# Fitting a nanobody to an acidic face of formylmethanofuran dehydrogenase subunit E

A surface crowded with carboxylates is awkward to bind, because each acid that gives up water needs a hydrogen-bond donor or a positive charge in return. This site, on formylmethanofuran dehydrogenase subunit E from Halobacteria, combined acidic helical turns with strands in which acids lay among hydrophobic side chains. All structures and binding outcomes here were predicted by computer, and none was measured.

Target sequence: MTITFTPIGHVRSPYDTPADVDHDAVDETTGEIVLEGDYEDGLEGIDDFSHIVVFAHLDEIDEYRPIARPPHADDLEVGTFATRSPHRPNPLAQTTVELLECDGTTLHVKGLDLVDGTPVIDVKPYVGSIDDEDVSFGWLEDL

Starting nanobody: DVQLVESGGGLVQPGGSLRLSCAASESILSLPKVAWYRQGPGEQRELVAVITRAGSLYYADSVKGRFTISRDNAKNMVYLLMSNLRPEDTAVYYCNRGSRRPWGQGTQVTVSS

Folding the sequences together gives this model.
Amino acid sequence: MTITFTPIGHVRSPYDTPADVDHDAVDETTGEIVLEGDYEDGLEGIDDFSHIVVFAHLDEIDEYRPIARPPHADDLEVGTFATRSPHRPNPLAQTTVELLECDGTTLHVKGLDLVDGTPVIDVKPYVGSIDDEDVSFGWLEDL
Amino acid sequence: DVQLVESGGGLVQPGGSLRLSCAASESILSLPKVAWYRQGPGEQRELVAVITRAGSLYYADSVKGRFTISRDNAKNMVYLLMSNLRPEDTAVYYCNRGSRRPWGQGTQVTVSS
């Protein structure tokens, strides 16, 4: 059984290739999420959210790697589903960004780590619903 | 409901400077952001600059390096300092909390020799 998604828009960013992404400077990177005109009415109310979550398809990834070696974690090996590695069976990206402004169907954002032209699957507001004291972050806590 | 009122426009020569003010009726930190827009003669309204509650800044490419957005939280003011002004900057300038919100009267900036 195959599930099909139709992109609702695309990313505009200063990164032309995945190698151009400076993961140490991502927090300051600005760009846009540009939606197709048919979706303009769906943006009503989004201006009051400080942050949104972007779901995108990493269309240049076509290899699944069941074991990942996270950066900055020496010789650690963990299952890919216990990481945010892009080398997944379905290379779906989830990126949380600061919403600077919604202008028509263009969302100006900050904190973007996606390559220019990356297809956008969905956008949701960022909401917090789990108390921090009830959360643990697995192997990330040992770094 | 927070109301935003623009002021500070005027006639200025090319290369000159002007500071626009956006006065909020309540605390500006109750808003996720404040943005400046402008609309020139016969043109559509365009985004110029943004300051978010967190202090993040955005500038349109046409004004980067010449315009500076800032705020004074104690006075509930947001400012747009416009330097090295050009005839192309002639427009009515608006401040707003989001492009889908009602627009104010704006303030006219005219750059002419």

Numbering runs sequentially along each chain, without an antibody scheme. In the starting model, the binder's CDR2 lay against the target's Glu98, Leu100, His108 and Lys110. CDR1 and the framework surrounded the target's Glu101, while CDR3 arginines reached its Glu44 and Asp48. Each mutant was made from, and compared with, the incumbent, meaning the best design up to that point.

## T52S

The predicted outcome for T52S, against the starting design, was a loss. The binder's Thr52, in CDR2, had hydrogen-bonded to the target's Glu98 and packed against Glu98 and Leu100. Serine kept the bond but lost the packing, which suggested that threonine's methyl group mattered. The binder's Lys33 also lost its salt bridge to the target's Glu101.

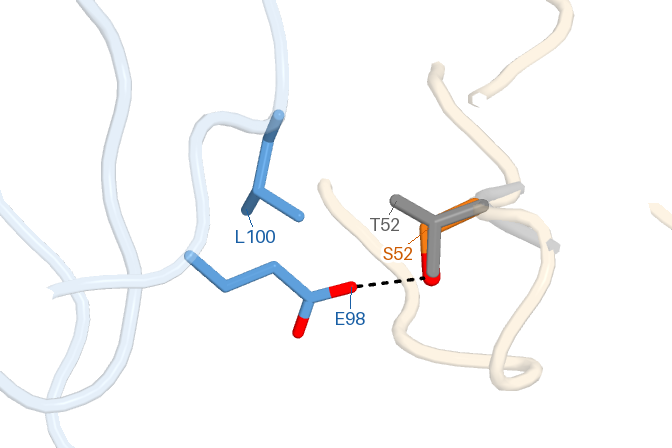
T52S beside the target's Glu98 and Leu100, with the old side chain gray, the new one orange and target residues blue. These views use one predicted model apiece and draw its polar contacts as dashes; the description keeps to bonds found in a majority of the models.

## A35R and S99I

The predicted effect of A35R with S99I was much weaker binding. The binder's Ala35, in CDR1, had grazed the target's Glu101, and Ser99, in CDR3, had hydrogen-bonded to the backbone of the target's Cys102. The mutant could not be placed reliably. Crowding by either larger side chain was plausible, as was the loss of the hydroxyl.

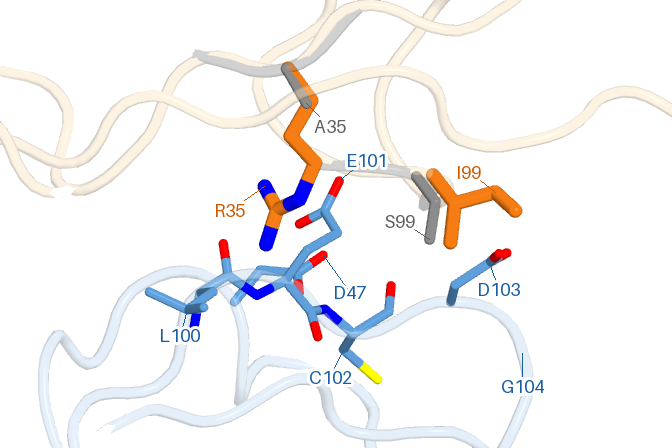
S99I and A35R laid onto the earlier design's pose, near the target's Asp47 and Leu100 through Gly104.

## T52V and R97N

T52V with R97N was expected to weaken binding. Valine, shaped like threonine but lacking its hydroxyl, still packed on the target's Leu100 and gave up Glu98. In CDR3, the short, neutral Asn97 found no lasting partner where arginine had paired with the target's Asp48. Either lost polar contact could have been responsible.

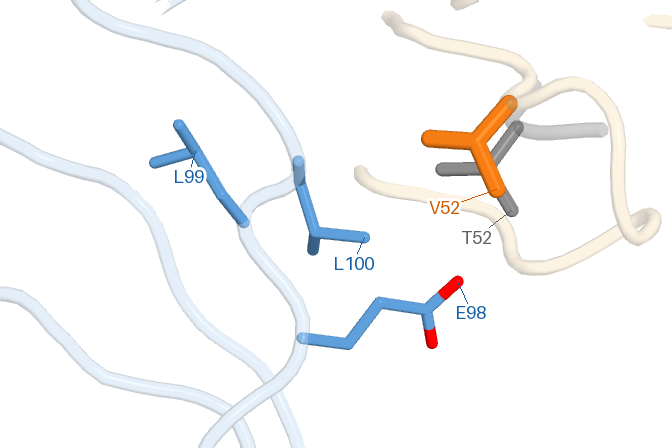
T52V beside the target's Glu98, Leu99 and Leu100.

## Y58A

Carrying Y58A, the binder was predicted to attach about as firmly as before. Tyr58, in CDR2, had rested on the target's Leu100 and His108, whereas alanine only brushed Leu100. The ring apparently contributed little on balance, though new packing between the binder's Pro32 and the target's Ser50 may have compensated. The starting design remained the incumbent.

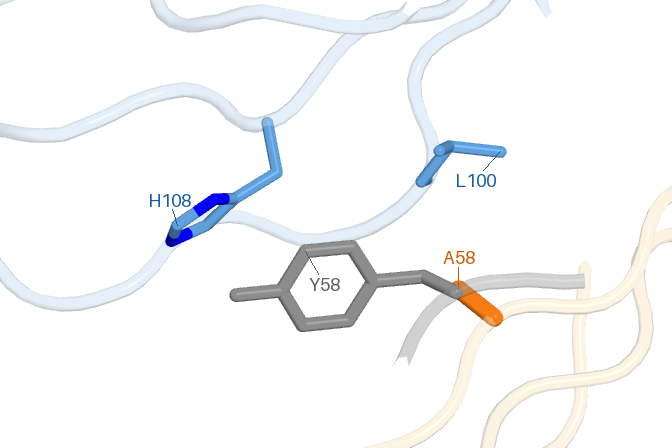
Y58A beside the target's Leu100 and His108.

## S56P

For S56P, the computed outcome was a loss. The binder's Ser56, in CDR2, had hydrogen-bonded to both Glu98 and Lys110 of the target, a job suited to a hydroxyl, which can donate and accept. Proline could do neither with its side chain and lost touch with the target. The binder's Lys33 also traded its salt bridges for backbone hydrogen bonds.

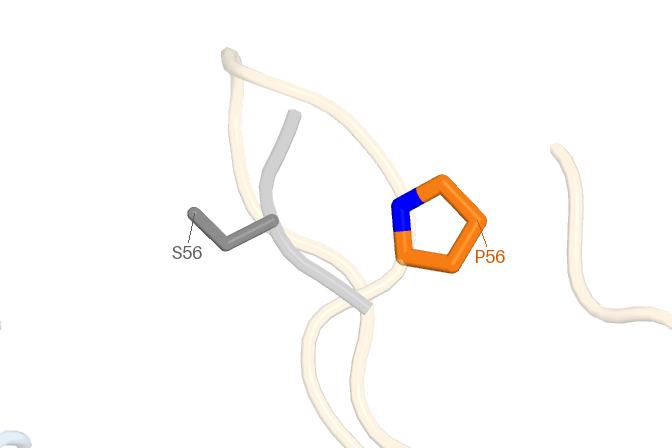
S56P with the old binder laid onto the new pose, and no target residue close enough to be drawn.

## T52A and R101G

The modelled effect of T52A with R101G was much weaker binding, and no dependable pose emerged. Alanine removed the hydroxyl that had engaged the target's Glu98, along with some of the bulk against Leu100. Glycine removed a CDR3 salt bridge to the target's Asp48 and may have loosened the loop. Their separate costs were unknown.

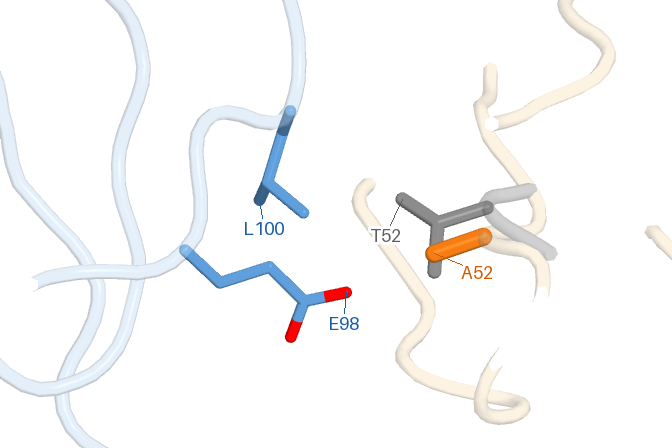
T52A beside the target's Glu98 and Leu100.

## S56N

S56N was expected to weaken binding greatly, and the model settled on no convincing complex. Asparagine can also donate and accept hydrogen bonds, but its amide is bulkier and reaches farther. Taken with the proline result, this suggested that the spot between the target's Glu98 and Lys110 called for serine's particular geometry.

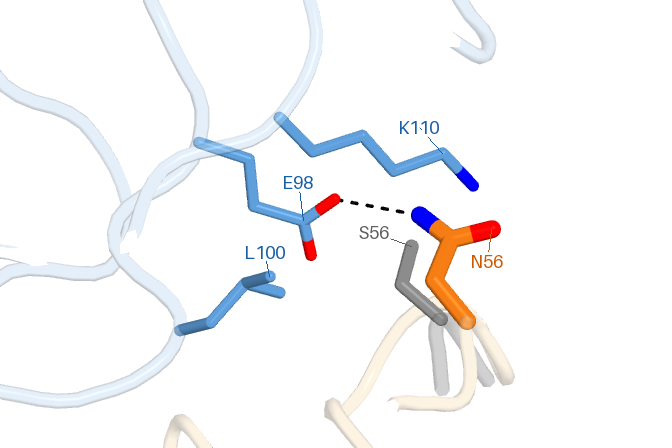
S56N near the target's Glu98, Leu100 and Lys110.

## A54S

With A54S, the binder was predicted to hold on with roughly equal firmness. Ala54, in CDR2, had only skimmed the target's Glu98, and serine added a hydrogen bond to it. That acid already had partners in the binder's Thr52 and Ser56, so another may have done little more than replace water. The substitution was not kept.

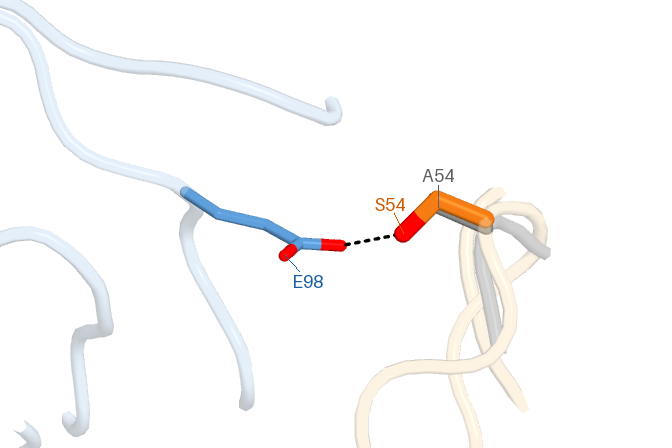
A54S beside the target's Glu98.

## G55D

The predicted outcome for G55D was a gain. Neither glycine nor aspartate at this CDR2 position made a persistent contact with the target, so the contacts did not explain it. An effect on loop conformation was possible but unproven. This mutant became the incumbent.

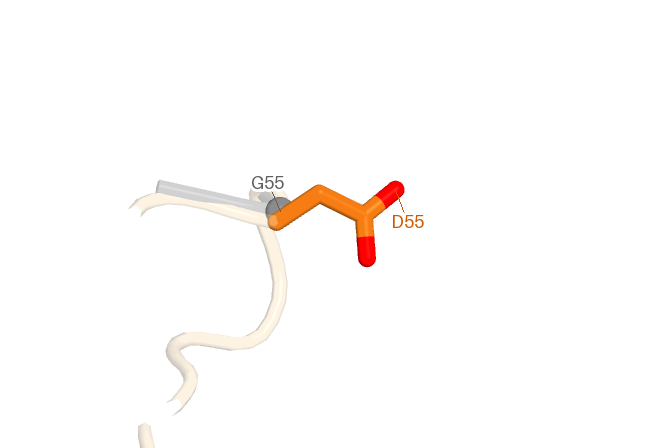
G55D, with no target residue close enough to be drawn.

## K33R and Y58F

K33R with Y58F left predicted binding neither stronger nor weaker. The binder's Lys33, in CDR1, had formed salt bridges with the target's Asp47 and Glu101. Arginine instead hydrogen-bonded to the target backbone at Asp47, Phe49 and Leu99. The binder's Phe58 lay on the target's Leu100, whereas the incumbent's tyrosine had lain on His108. These exchanges seemed to cancel, and neither substitution was kept.

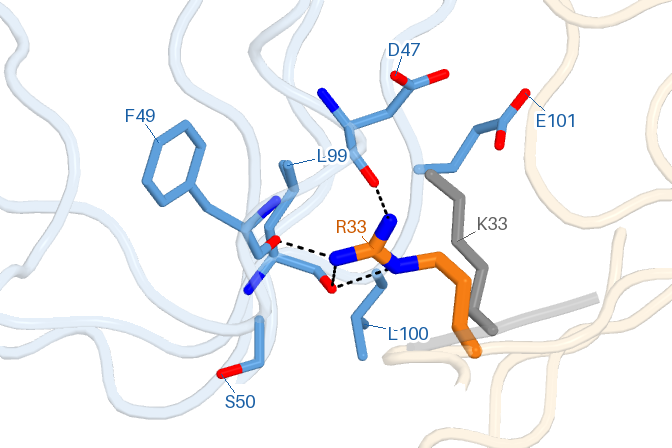
K33R among the target's Asp47, Phe49, Ser50, Leu99, Leu100 and Glu101.

## P32I and R100T

P32I with R100T was expected to make binding far weaker. In CDR1, Ile32 kept proline's packing on the target's Asp48 and Ser50 and added Phe49. In CDR3, Arg100 had paired with the target's Glu40 and lain across Leu43 and Glu44, but threonine made only glancing contacts. The lost charge and reach looked the likelier cause, although this pair could not establish it.

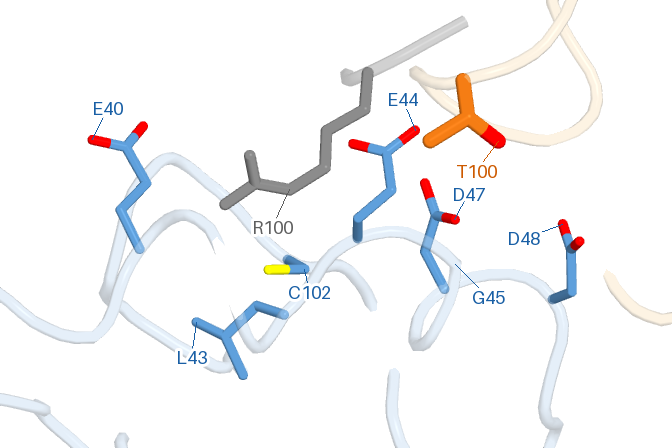
R100T near the target's Glu40, Leu43, Glu44, Gly45, Asp47, Asp48 and Cys102.

## P32K and G98V

Carrying P32K and G98V, the binder was predicted to attach far less firmly, with no trustworthy pose. Pro32 had sat against the target's Asp48 and Ser50, and Gly98, in CDR3, just within reach of its Asp47 and Glu101. Lysine's charge suited the neighborhood in principle, but replacing a proline and a glycine could have distorted either loop.

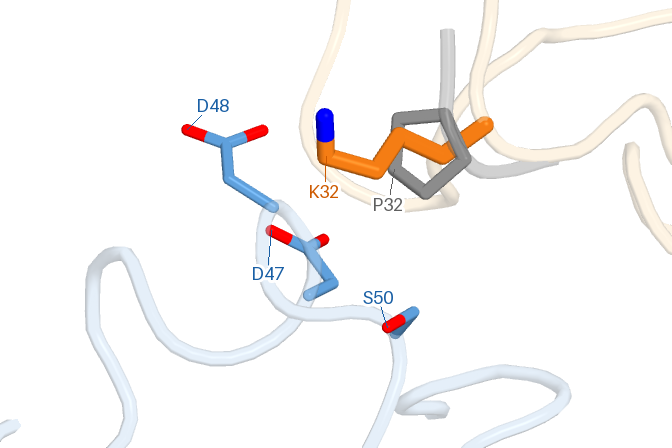
P32K near the target's Asp47, Asp48 and Ser50.

## A35S and S99T

Against the incumbent, A35S with S99T was a predicted loss. The binder's Ser35 gained a hydrogen bond to the target's Glu101, while Lys33 lost its salt bridge to that acid. Thr99 still bonded to the backbone of the target's Cys102, but the link from its own backbone to Asp47 disappeared. Even these small additions seemed to disturb their neighbors.

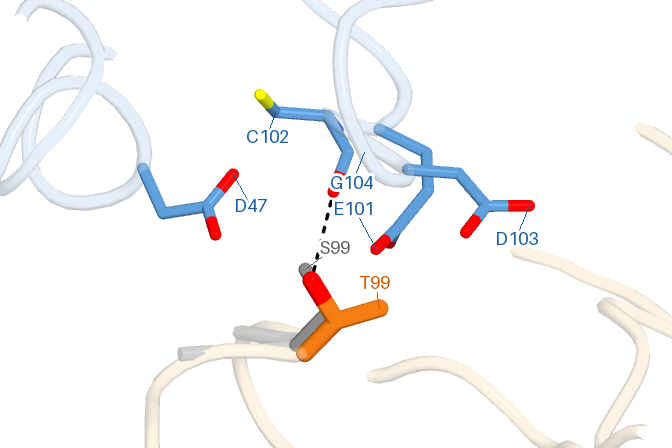
S99T near the target's Asp47 and Glu101 through Gly104.

## R100V

The computed effect of R100V alone was much weaker binding. Valine packed on the target's Glu44 and Gly45 but could replace neither arginine's salt bridge to Glu40 nor its hydrogen bond to that residue's backbone. Some CDR1 contacts went too. As with threonine, a short neutral side chain appeared ill suited to this acidic stretch.

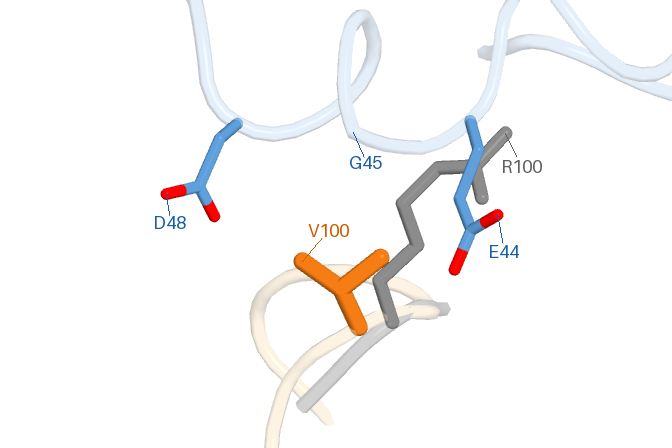
R100V near the target's Glu44, Gly45 and Asp48, with the old binder laid onto the new pose.

## K33R and Y58M

K33R with Y58M was expected to strengthen binding. The binder's Arg33 again exchanged lysine's salt bridges for hydrogen bonds to the target backbone, and Met58 packed on both Leu100 and His108 of the target. This mutant differed from the K33R and Y58F mutant only at position 58, so methionine was favored over phenylalanine, perhaps because a flexible chain could fit both neighbors. Both substitutions entered the incumbent.

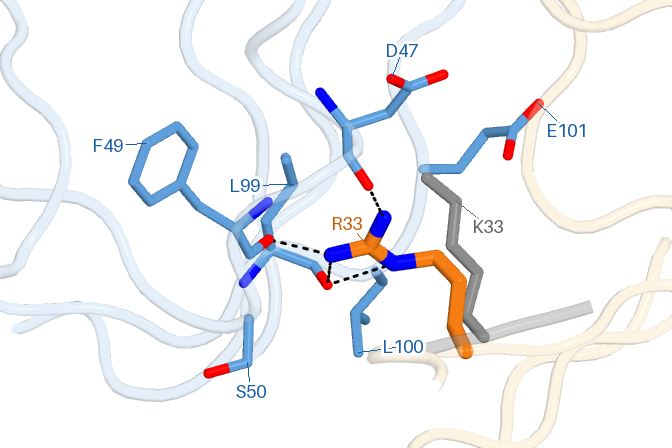
K33R shown with the target's Asp47, Phe49, Ser50, Leu99, Leu100 and Glu101.

## R33S

Carrying R33S, the binder was predicted to attach more firmly. Serine gave up arginine's backbone contacts and hydrogen-bonded to the target's Glu101 and the backbone of Leu100. The binder's Ala35, Tyr37 and Leu47 gained packing on the target's Glu101, Asp103 and His108, respectively. The smaller residue may have let this face settle closer to the strands, outweighing the lost charge. This mutant became the incumbent.

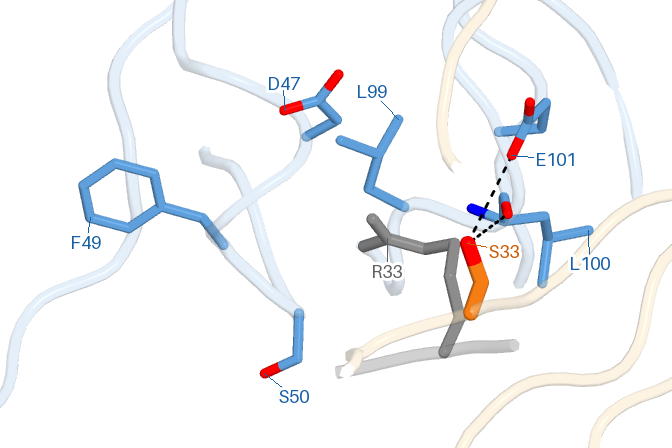
R33S among the target's Asp47, Phe49, Ser50, Leu99, Leu100 and Glu101.

## S56D and R97K

The computed outcome for S56D with R97K was a loss. The binder's Asp56 formed a salt bridge with the target's Lys110 but put negative charge beside Glu98, which serine had hydrogen-bonded. Lys97 paired with the target's Glu101, leaving arginine's former partner, Asp48. Repulsion at position 56 was plausible, though the shift at 97 could also have contributed.

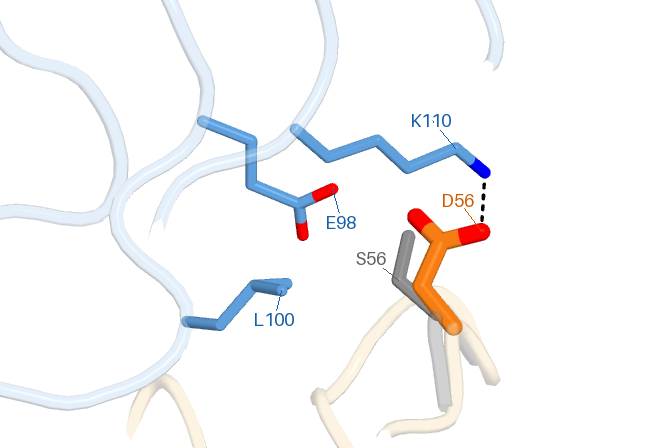
S56D near the target's Glu98, Leu100 and Lys110.

## S99R

The predicted effect of S99R was much weaker binding. The incumbent's Ser99 had nestled along the target's Cys102, Asp103 and Gly104, hydrogen-bonding to the backbone. Arginine abandoned these contacts for the target's Glu40, and the binder's Arg100 lost its salt bridges to Asp41 and Glu44, pairing with Asp48 instead. The added charge apparently displaced a better arrangement.

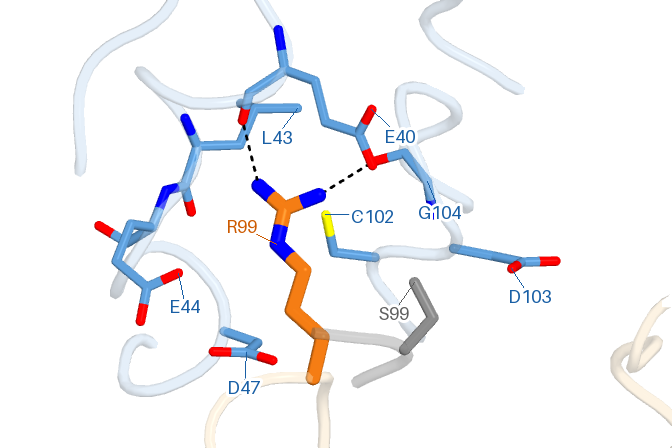
S99R near the target's Glu40, Leu43, Glu44, Asp47 and Cys102 through Gly104.

## What this target wants from a binder

The best design was the R33S mutant, which differed from the start by K33S, G55D and Y58M. Its modelled interface was confident, and its predicted binding was far better than the starting design's.

Final nanobody: DVQLVESGGGLVQPGGSLRLSCAASESILSLPSVAWYRQGPGEQRELVAVITRADSLMYADSVKGRFTISRDNAKNMVYLLMSNLRPEDTAVYYCNRGSRRPWGQGTQVTVSS

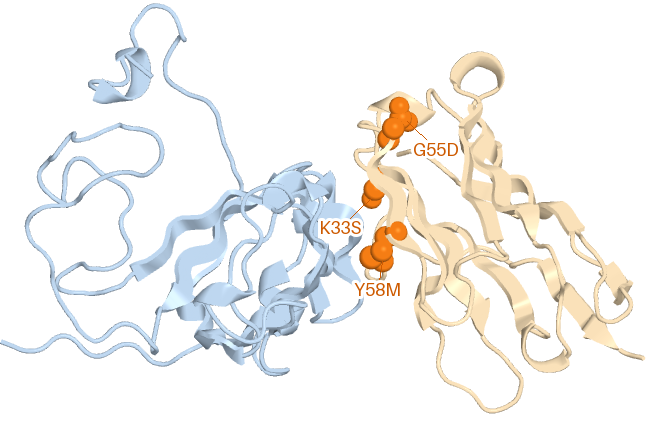
The final complex, with the target pale blue, the binder pale orange and side chains that differ from the start as orange spheres.

On the target's helical side, the predictions favored long, positive side chains. The binder's Arg100 engaged the target's Glu40, Asp41 and Glu44, and had the clearest support. Arg97 and Arg101 paired with the target's Asp48, though each was only ever replaced alongside another residue.

Along the strands, the predictions favored small hydroxyl-bearing residues in the binder: Ser33 at the target's Glu101, Thr52 at Glu98 and Leu100, Ser56 between Glu98 and Lys110, and Ser99 against the backbone around Cys102. Flexible, hydrophobic Met58 covered the target's Leu100 and His108. The framework's Tyr37, Leu47 and nearby CDR2 Val50 enclosed the target's Glu101 but were never varied, and Asp55 helped without an evident contact.

The predictions argued against shortening Arg100, trimming Thr52 or replacing Ser56 or Ser99, and, less directly, against enlarging Ala35 or Gly98. Acidic as the site was, positive charge was favored only where it could reach a carboxylate without displacing a close fit.